Designing a minibinder for an Ig-like domain-containing protein from Actinomycetes

Target sequence: MTAWHAYRARWRGADYTASPEPHALELWVRLRRTDPADGFEEVEPGCHVRTVPFGECESLHFVTVVCRWRGEPFQVHGERDGRLLLEYLGGSVLTARRLGLDRVERGVYRCWANRDEVDEMREEAVPVGP

Starting binder sequence: MKKLLYKLVMPKSELGEFLPHRFGVSPDDELEKISRSRDVFYSDEVSLVVVRRPNNIVYLRVFPRE

A model of the two together, with the target as the first chain:
């Protein structure tokens, strides 16, 4: 399954898909990999996990996919039948209305756009943890 | 003066399950509505500040309980 948002951790010099696991006063990080490794438990075929304290991680980021459509910034939320579900990042209600975006709730504007109309697709990462 | 323990970032839609599951904060219709840029919740061990971002992402800031 293609993930349009994910956590990514660096631990002992390697990168992992991750999940934050808070334990009240302390943040732990669940690391995932496809191949077996010492200290990782297989939870299903192709999925091996290990939970480590955040203090052992070199980094932890929340990663989203962003792009540009009709000259405006958007976050990608999904894909269906050659179209992308986009959410407007620009902050202008007038621009959102001019583009004909659907108002899903207050301040949230979305549309389905043809994949071939989108450019500047890239990942953006936000650090998480202490 | 409170010290930030850690910060989390997640889609707003995931808060309703995440807060009760991980912190024992009771689920609330207000999490679904998010009417302010900042809400505060309390558990036995921590206080939680939820800050809404424009892209339907929330920051969850976790502090020790006084």

All structures here are models, and every effect on binding is a prediction that no experiment has tested.

1. Q: What does K12R do to the starting design? A: It is expected to make no real difference. Lys12, in the binder's first helix, forms a salt bridge with target Glu105, and arginine forms the same bridge. Either positive side chain seems to serve. The starting design remains the incumbent, the best design so far.

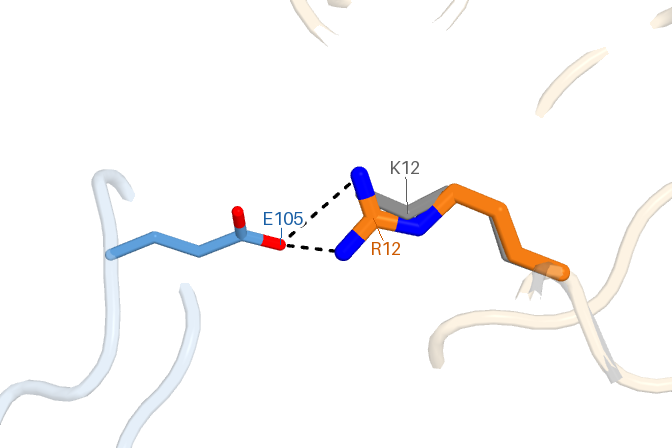
K12R beside target Glu105, with the old side chain in gray, the new one in orange and target residues in blue. These views use one predicted model apiece and draw its polar contacts as dashes; only those that persist from model to model count as bonds in the text.

2. Q: How does K7M+P11L+R22F+I57K fare? A: The set is expected to hurt greatly and is dropped. In the incumbent, binder Lys7 makes a backbone hydrogen bond with target Gly129, Pro11 rests on target His5 and Phe62, Arg22 on target Pro22, and Ile57 on target Phe62. The variant cannot be placed reliably on the target, so its contacts are unknown and no single substitution can be blamed.

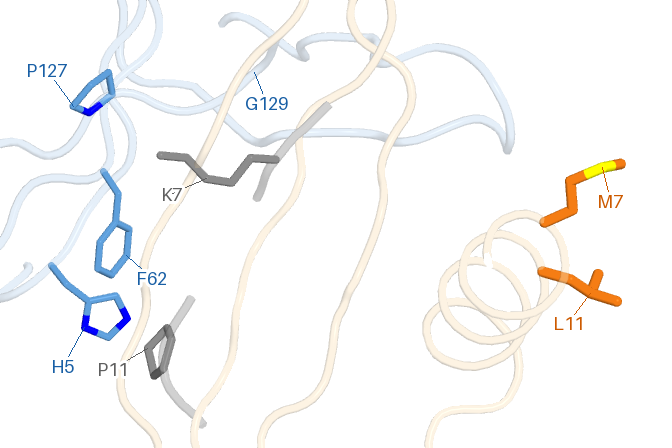
K7M and P11L, with the variant laid onto the earlier design's pose, near target His5, Phe62, Pro127 and Gly129.

3. Q: What comes of R22H? A: This substitution is expected to help, and the variant becomes the incumbent. Arg22, in the binder's first helix, lies against target Pro22, whereas histidine reaches both Pro22 and Glu21. A compact polar ring may fit this edge better than a long, flexible chain. Binder Tyr6 also gains contact with target Pro130, and binder Asn56 with target Val108.

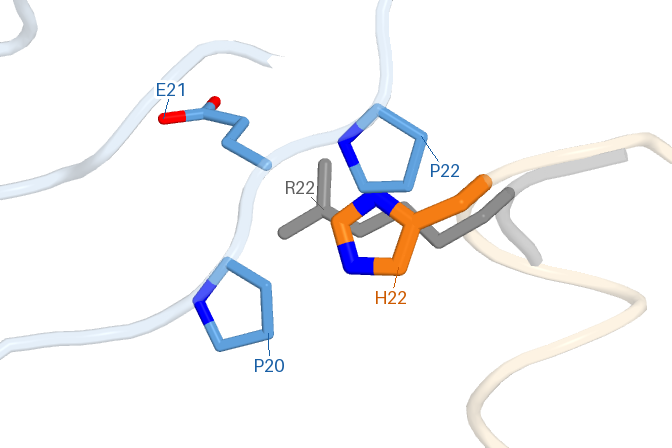
R22H beside target Pro20, Glu21 and Pro22.

4. Q: What happens with N56R? A: It is expected to hurt, so Asn56 stays. This binder loop residue packs against target Val108, but arginine only grazes target Leu89, and the binder shifts position. Binder Ser13 gains a hydrogen bond to target Arg110, while Lys12 loses its salt bridge to target Glu105 and Asn55 loses its hold on target Gln75 and Leu89. Arginine may be too long for this spot.

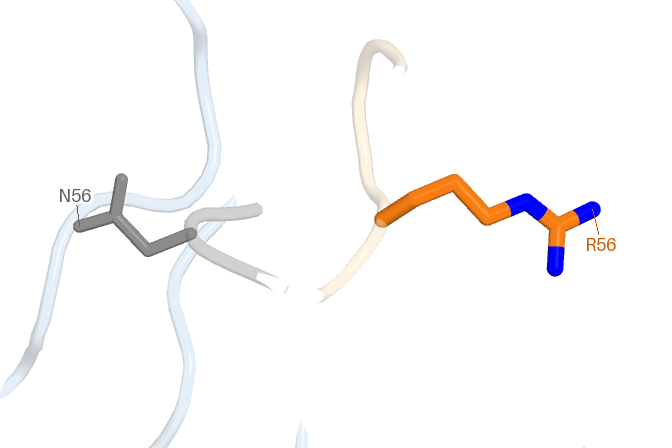
N56R, with the old binder laid onto the new pose and no target residue near enough to draw.

5. Q: What is the effect of K33P? A: Proline here is expected to hurt and is not kept. Position 33, in the binder's second helix, makes no lasting target contact with either side chain, yet binder Asn56 loses target Val108. Proline lacks the backbone NH that helices rely on, so it may act indirectly by disturbing the fold.

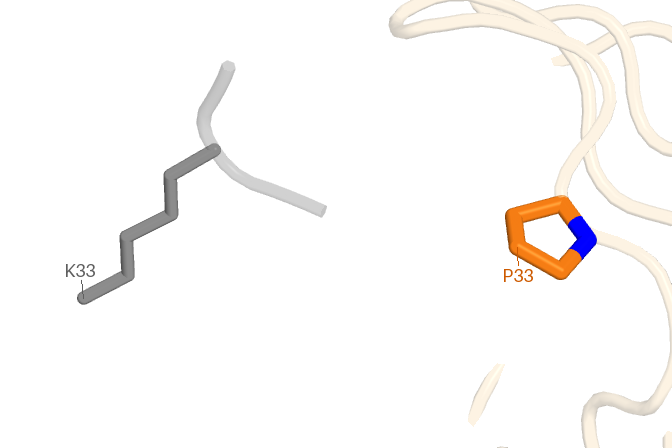
K33P, with the old binder laid onto the new pose and no target residue within drawing range.

6. Q: How does K7R+M10Y+R52S+Y59R compare with the incumbent? A: The combination is expected to hurt badly, and the incumbent stands. Binder Arg7 touches target Gly129 without the former backbone hydrogen bond. Ser52 loses the arginine's bond to the backbone of target Arg106, and Arg59 gives up a faint contact with target Val126. Binder Tyr10 packs against target Tyr7 more fully than methionine, and Asn56 gains a bond to target Glu87. However, binder Tyr6 trades target Gly129 and Pro130 for Leu25, and Pro11 leaves target His5. A loosened first strand may be the main cost, though no substitution is isolated.

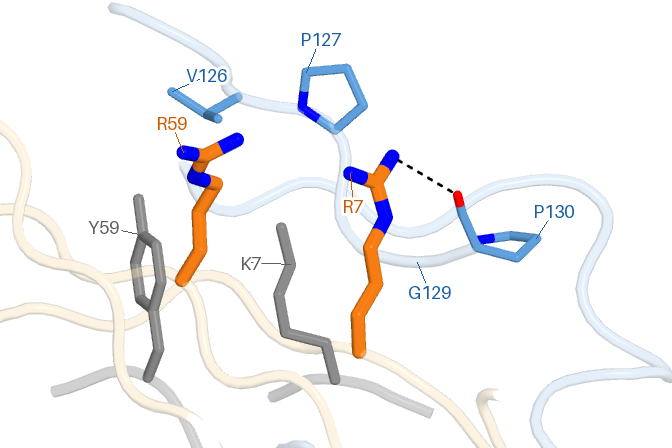
K7R and Y59R near target Val126, Pro127, Gly129 and Pro130.

7. Q: What does K7Q do? A: Glutamine is expected to help, making this variant the new incumbent. Position 7, in the binder's first strand, forms the same backbone-to-backbone hydrogen bond with target Gly129 before and after. The side chain loses its positive charge, but the contacts do not explain the gain.

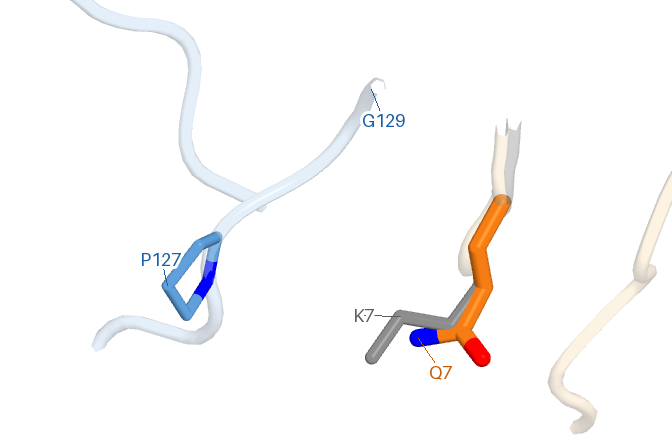
K7Q beside target Pro127 and Gly129.

8. Q: How does E14Q turn out? A: The change is expected to hurt, and Glu14 is retained. In the binder's first helix, the glutamate hydrogen-bonds to target His5, which glutamine merely brushes. A charged carboxylate is probably a better partner for this histidine than a neutral amide. Among other shifts, binder Tyr6 loses target Gly129 and Pro130, and binder His22 loses target Glu21.

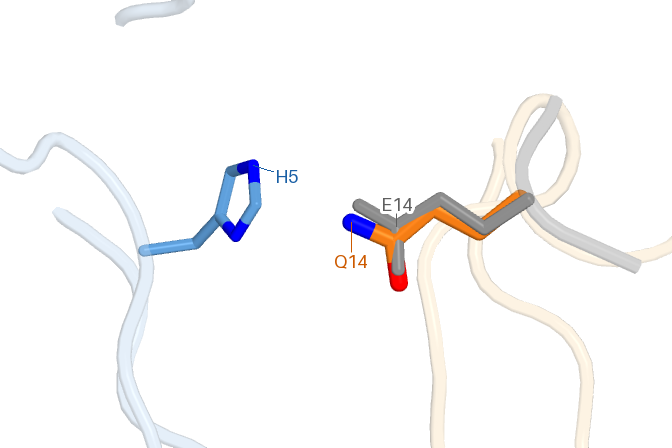
E14Q beside target His5.

9. Q: What follows from Y6F? A: It is expected to hurt severely and is set aside. Tyr6, in the binder's first strand, packs against target Pro22, Glu26, Leu27, Gly129 and Pro130 and hydrogen-bonds to the backbone of target Ala24. Phenylalanine keeps all that packing but loses the bond. Since the two differ only by a hydroxyl, that group appears to matter greatly here.

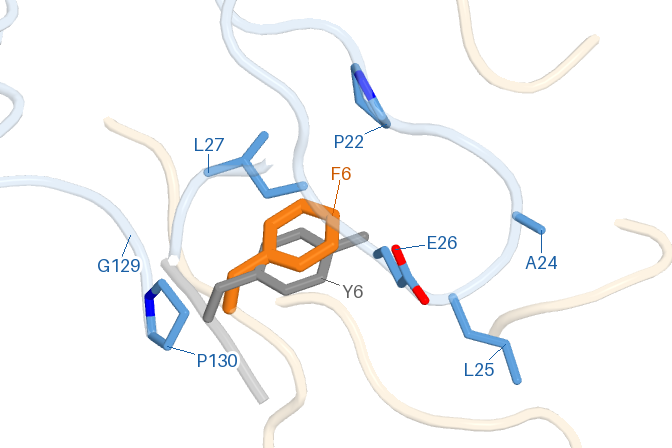
Y6F among target Pro22, Ala24, Leu25, Glu26, Leu27, Gly129 and Pro130.

10. Q: What does K12E+H22F+S37G+N55A bring? A: Together these are expected to hurt, so none is adopted. Binder Glu12 puts a negative charge beside target Glu105 where there was a salt bridge. Phe22 keeps target Pro22 but loses Glu21, and binder Phe18 and Phe23 both come off that proline. In the binder's loop, Ala55 gives up the asparagine's hydrogen bond to target Gln75 and most of its contact with Leu89. Position 37 has no stable target contact either way. Charge repulsion and lost contacts may both contribute.

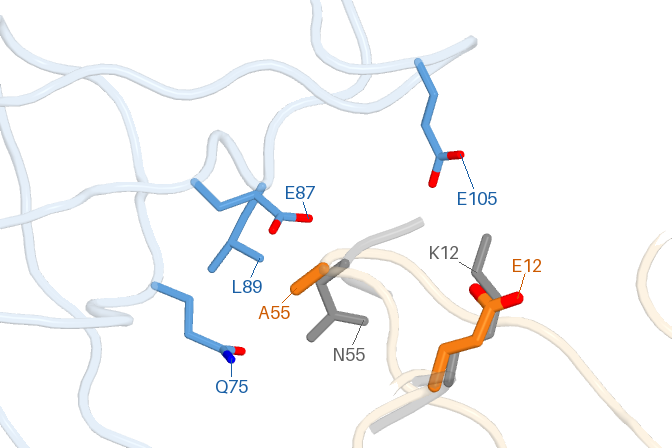
N55A and K12E with target Gln75, Glu87, Leu89 and Glu105.

11. Q: What is the result of E45G? A: Glycine is expected to hurt, leaving the incumbent in place. Glu45, in a binder loop, rests against target Ala24, while glycine only skims target Leu25. Binder Val46 takes over the Ala24 contact, but apparently this does not make up for the missing side chain or a more flexible loop.

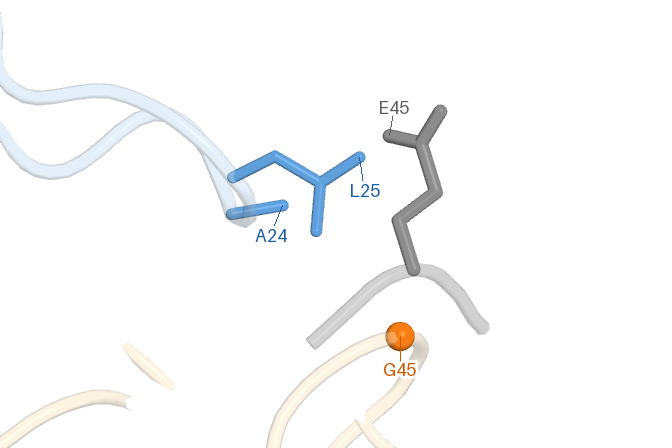
E45G beside target Ala24 and Leu25.

12. Q: How does Y6H perform? A: This variant is expected to hurt sharply and is discarded. Binder His6 still meets target Glu26, Leu27, Gly129 and Pro130, but loses both Pro22 and the bond to the Ala24 backbone. Taken with Y6F, this suggests that the site suits tyrosine's combination of a large ring and a polar tip.

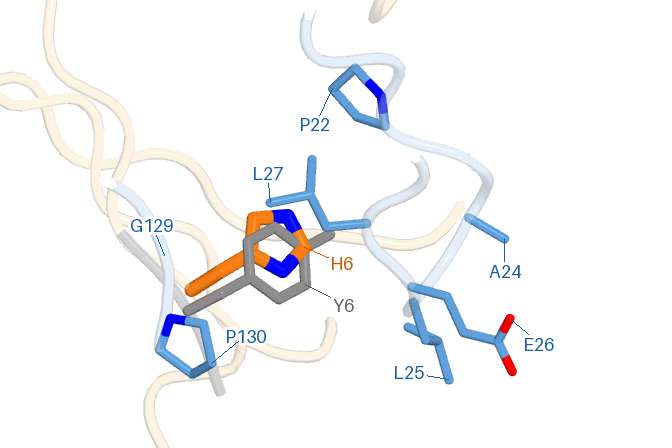
Y6H among target Pro22, Ala24, Leu25, Glu26, Leu27, Gly129 and Pro130.

13. Q: What happens with V9P+P11L+E14D+I57R? A: The set is expected to help, and all four substitutions enter the incumbent. Binder Pro9 keeps valine's backbone bond to target Tyr7 and its packing on Phe62 and Val128, and adds Val126. Leu11 covers target His5 and Phe62 as proline did, and Asp14 preserves the bond to His5. Arg57, in the binder's fourth strand, exchanges packing on target Phe62 for a hydrogen bond to Gln75. Binder Leu4 and Leu8 gain target Pro130 and Val128, respectively, and Asn55 bonds to the backbone of target Leu89. Broader nonpolar contact may explain the gain, but no one substitution can take credit. Binder Tyr6 loses target Pro22, Gly129 and its Ala24 bond, so that bond seems dispensable in this setting.

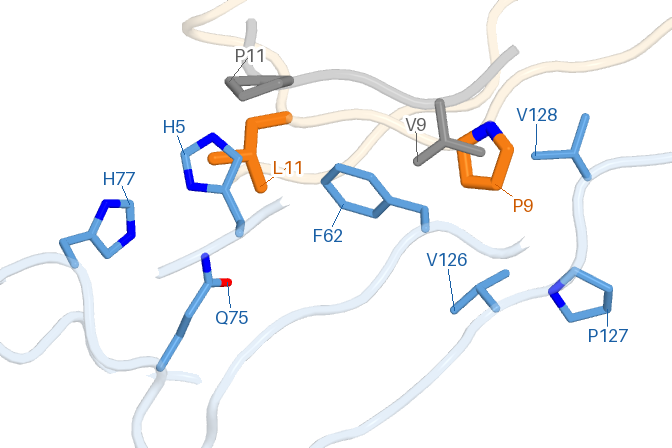
V9P and P11L near target His5, Phe62, Val126 and Val128.

14. Q: Where does L5F+F18Y+H22L+E32R lead? A: The group is expected to hurt heavily and is not carried forward. Binder Phe5 touches target Leu25 just as leucine does, and position 32 stays clear of the target. In the first helix, Tyr18 keeps target Pro20 but loses Pro22, Leu22 keeps target Pro22 but loses Glu21, and Lys12 loses its bridge to target Glu105. That helix probably sits less well, though the responsible substitution is unknown.

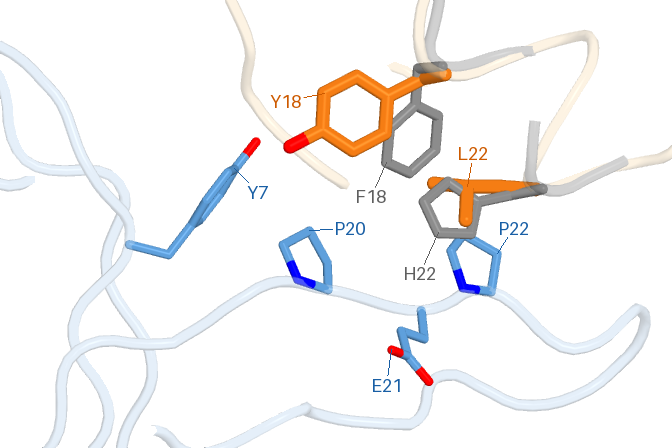
H22L and F18Y near target Tyr7, Pro20, Glu21 and Pro22.

15. Q: What does N56R do in the current incumbent? A: It is again expected to hurt, and asparagine stays. Binder Asn56 now hydrogen-bonds to target Glu87 and packs against Glu87 and Val108. Arginine instead lies against target Gly107 and bonds to its backbone. Binder Arg57 swaps its bond to target Gln75 for a salt bridge with Glu124, Tyr59 gains target Val126, and Asn55 loses its bond to the backbone of target Leu89. In both backgrounds, the longer side chain seems to unsettle its loop neighbors.

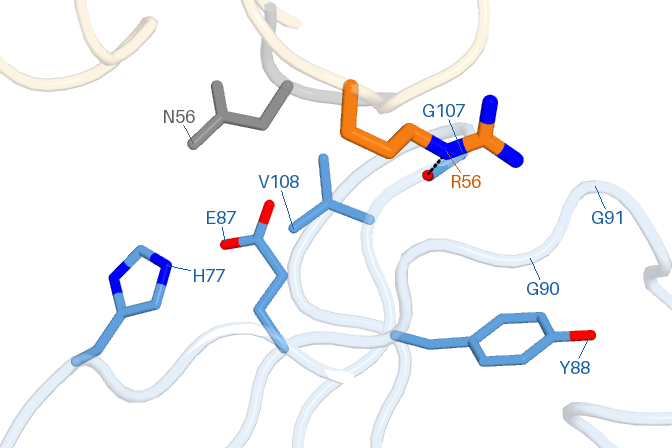
N56R near target Glu87, Tyr88, Gly107 and Val108.

16. Q: How does L8F+M10I+R57S+Y59A fare? A: These substitutions are expected to hurt, and the incumbent is unchanged. Binder Phe8 meets the same target residues as leucine, Pro20, Leu27 and Val128, while position 10 remains marginal. Ser57 loses the bond to target Gln75, and Ala59 loses a light touch on target Val126. Binder Tyr6 regains target Pro22 and the Ala24 bond, but Leu4, Gln7 and Pro9 lose their links to target Pro130, Gly129 and Val126, respectively. A looser grip on the target's C-terminal stretch may be the cause, though the substitutions cannot be separated.

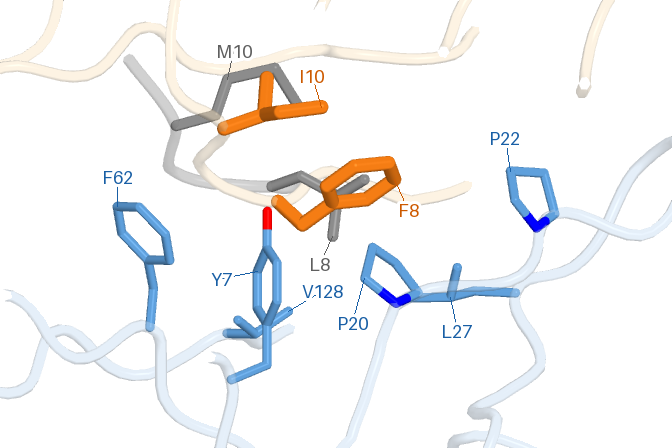
L8F and M10I near target Tyr7, Pro20, Pro22, Leu27, Phe62 and Val128.

The best design overall is variant 13, which carries K7Q+V9P+P11L+E14D+R22H+I57R. Its interface is modeled with confidence, and it is predicted to bind far better than the starting design.

Final binder sequence: MKKLLYQLPMLKSDLGEFLPHHFGVSPDDELEKISRSRDVFYSDEVSLVVVRRPNNRVYLRVFPRE

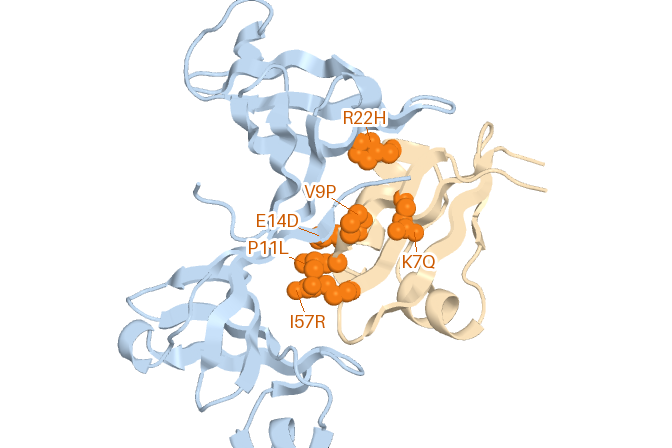
The whole final complex, with the target in pale blue, the binder in pale orange and side chains that differ from the start as orange spheres.

For this target, the predictions favor a binder whose first strand makes backbone hydrogen bonds to target Gly129 and Tyr7, with nonpolar side chains at positions 8, 9 and 11 covering target Leu27, Phe62, Val126 and Val128. They favor glutamine over lysine at binder position 7 and strongly prefer tyrosine at 6, although its Ala24 bond is absent from the final model. In the first helix, they favor a positive charge at 12 facing target Glu105, a carboxylate at 14 facing target His5, and histidine at 22 against target Glu21 and Pro22, supported by binder Phe18 and Phe23. The best model also places binder Asn55, Asn56 and Arg57 in hydrogen bonds with the target's Leu89 backbone, Glu87 and Gln75, respectively.

The predictions argue against phenylalanine or histidine at binder position 6, glutamine at 14, proline at 33, glycine at 45 and arginine at 56. A negative charge at 12 also looks unfavorable, though it appears only alongside other substitutions.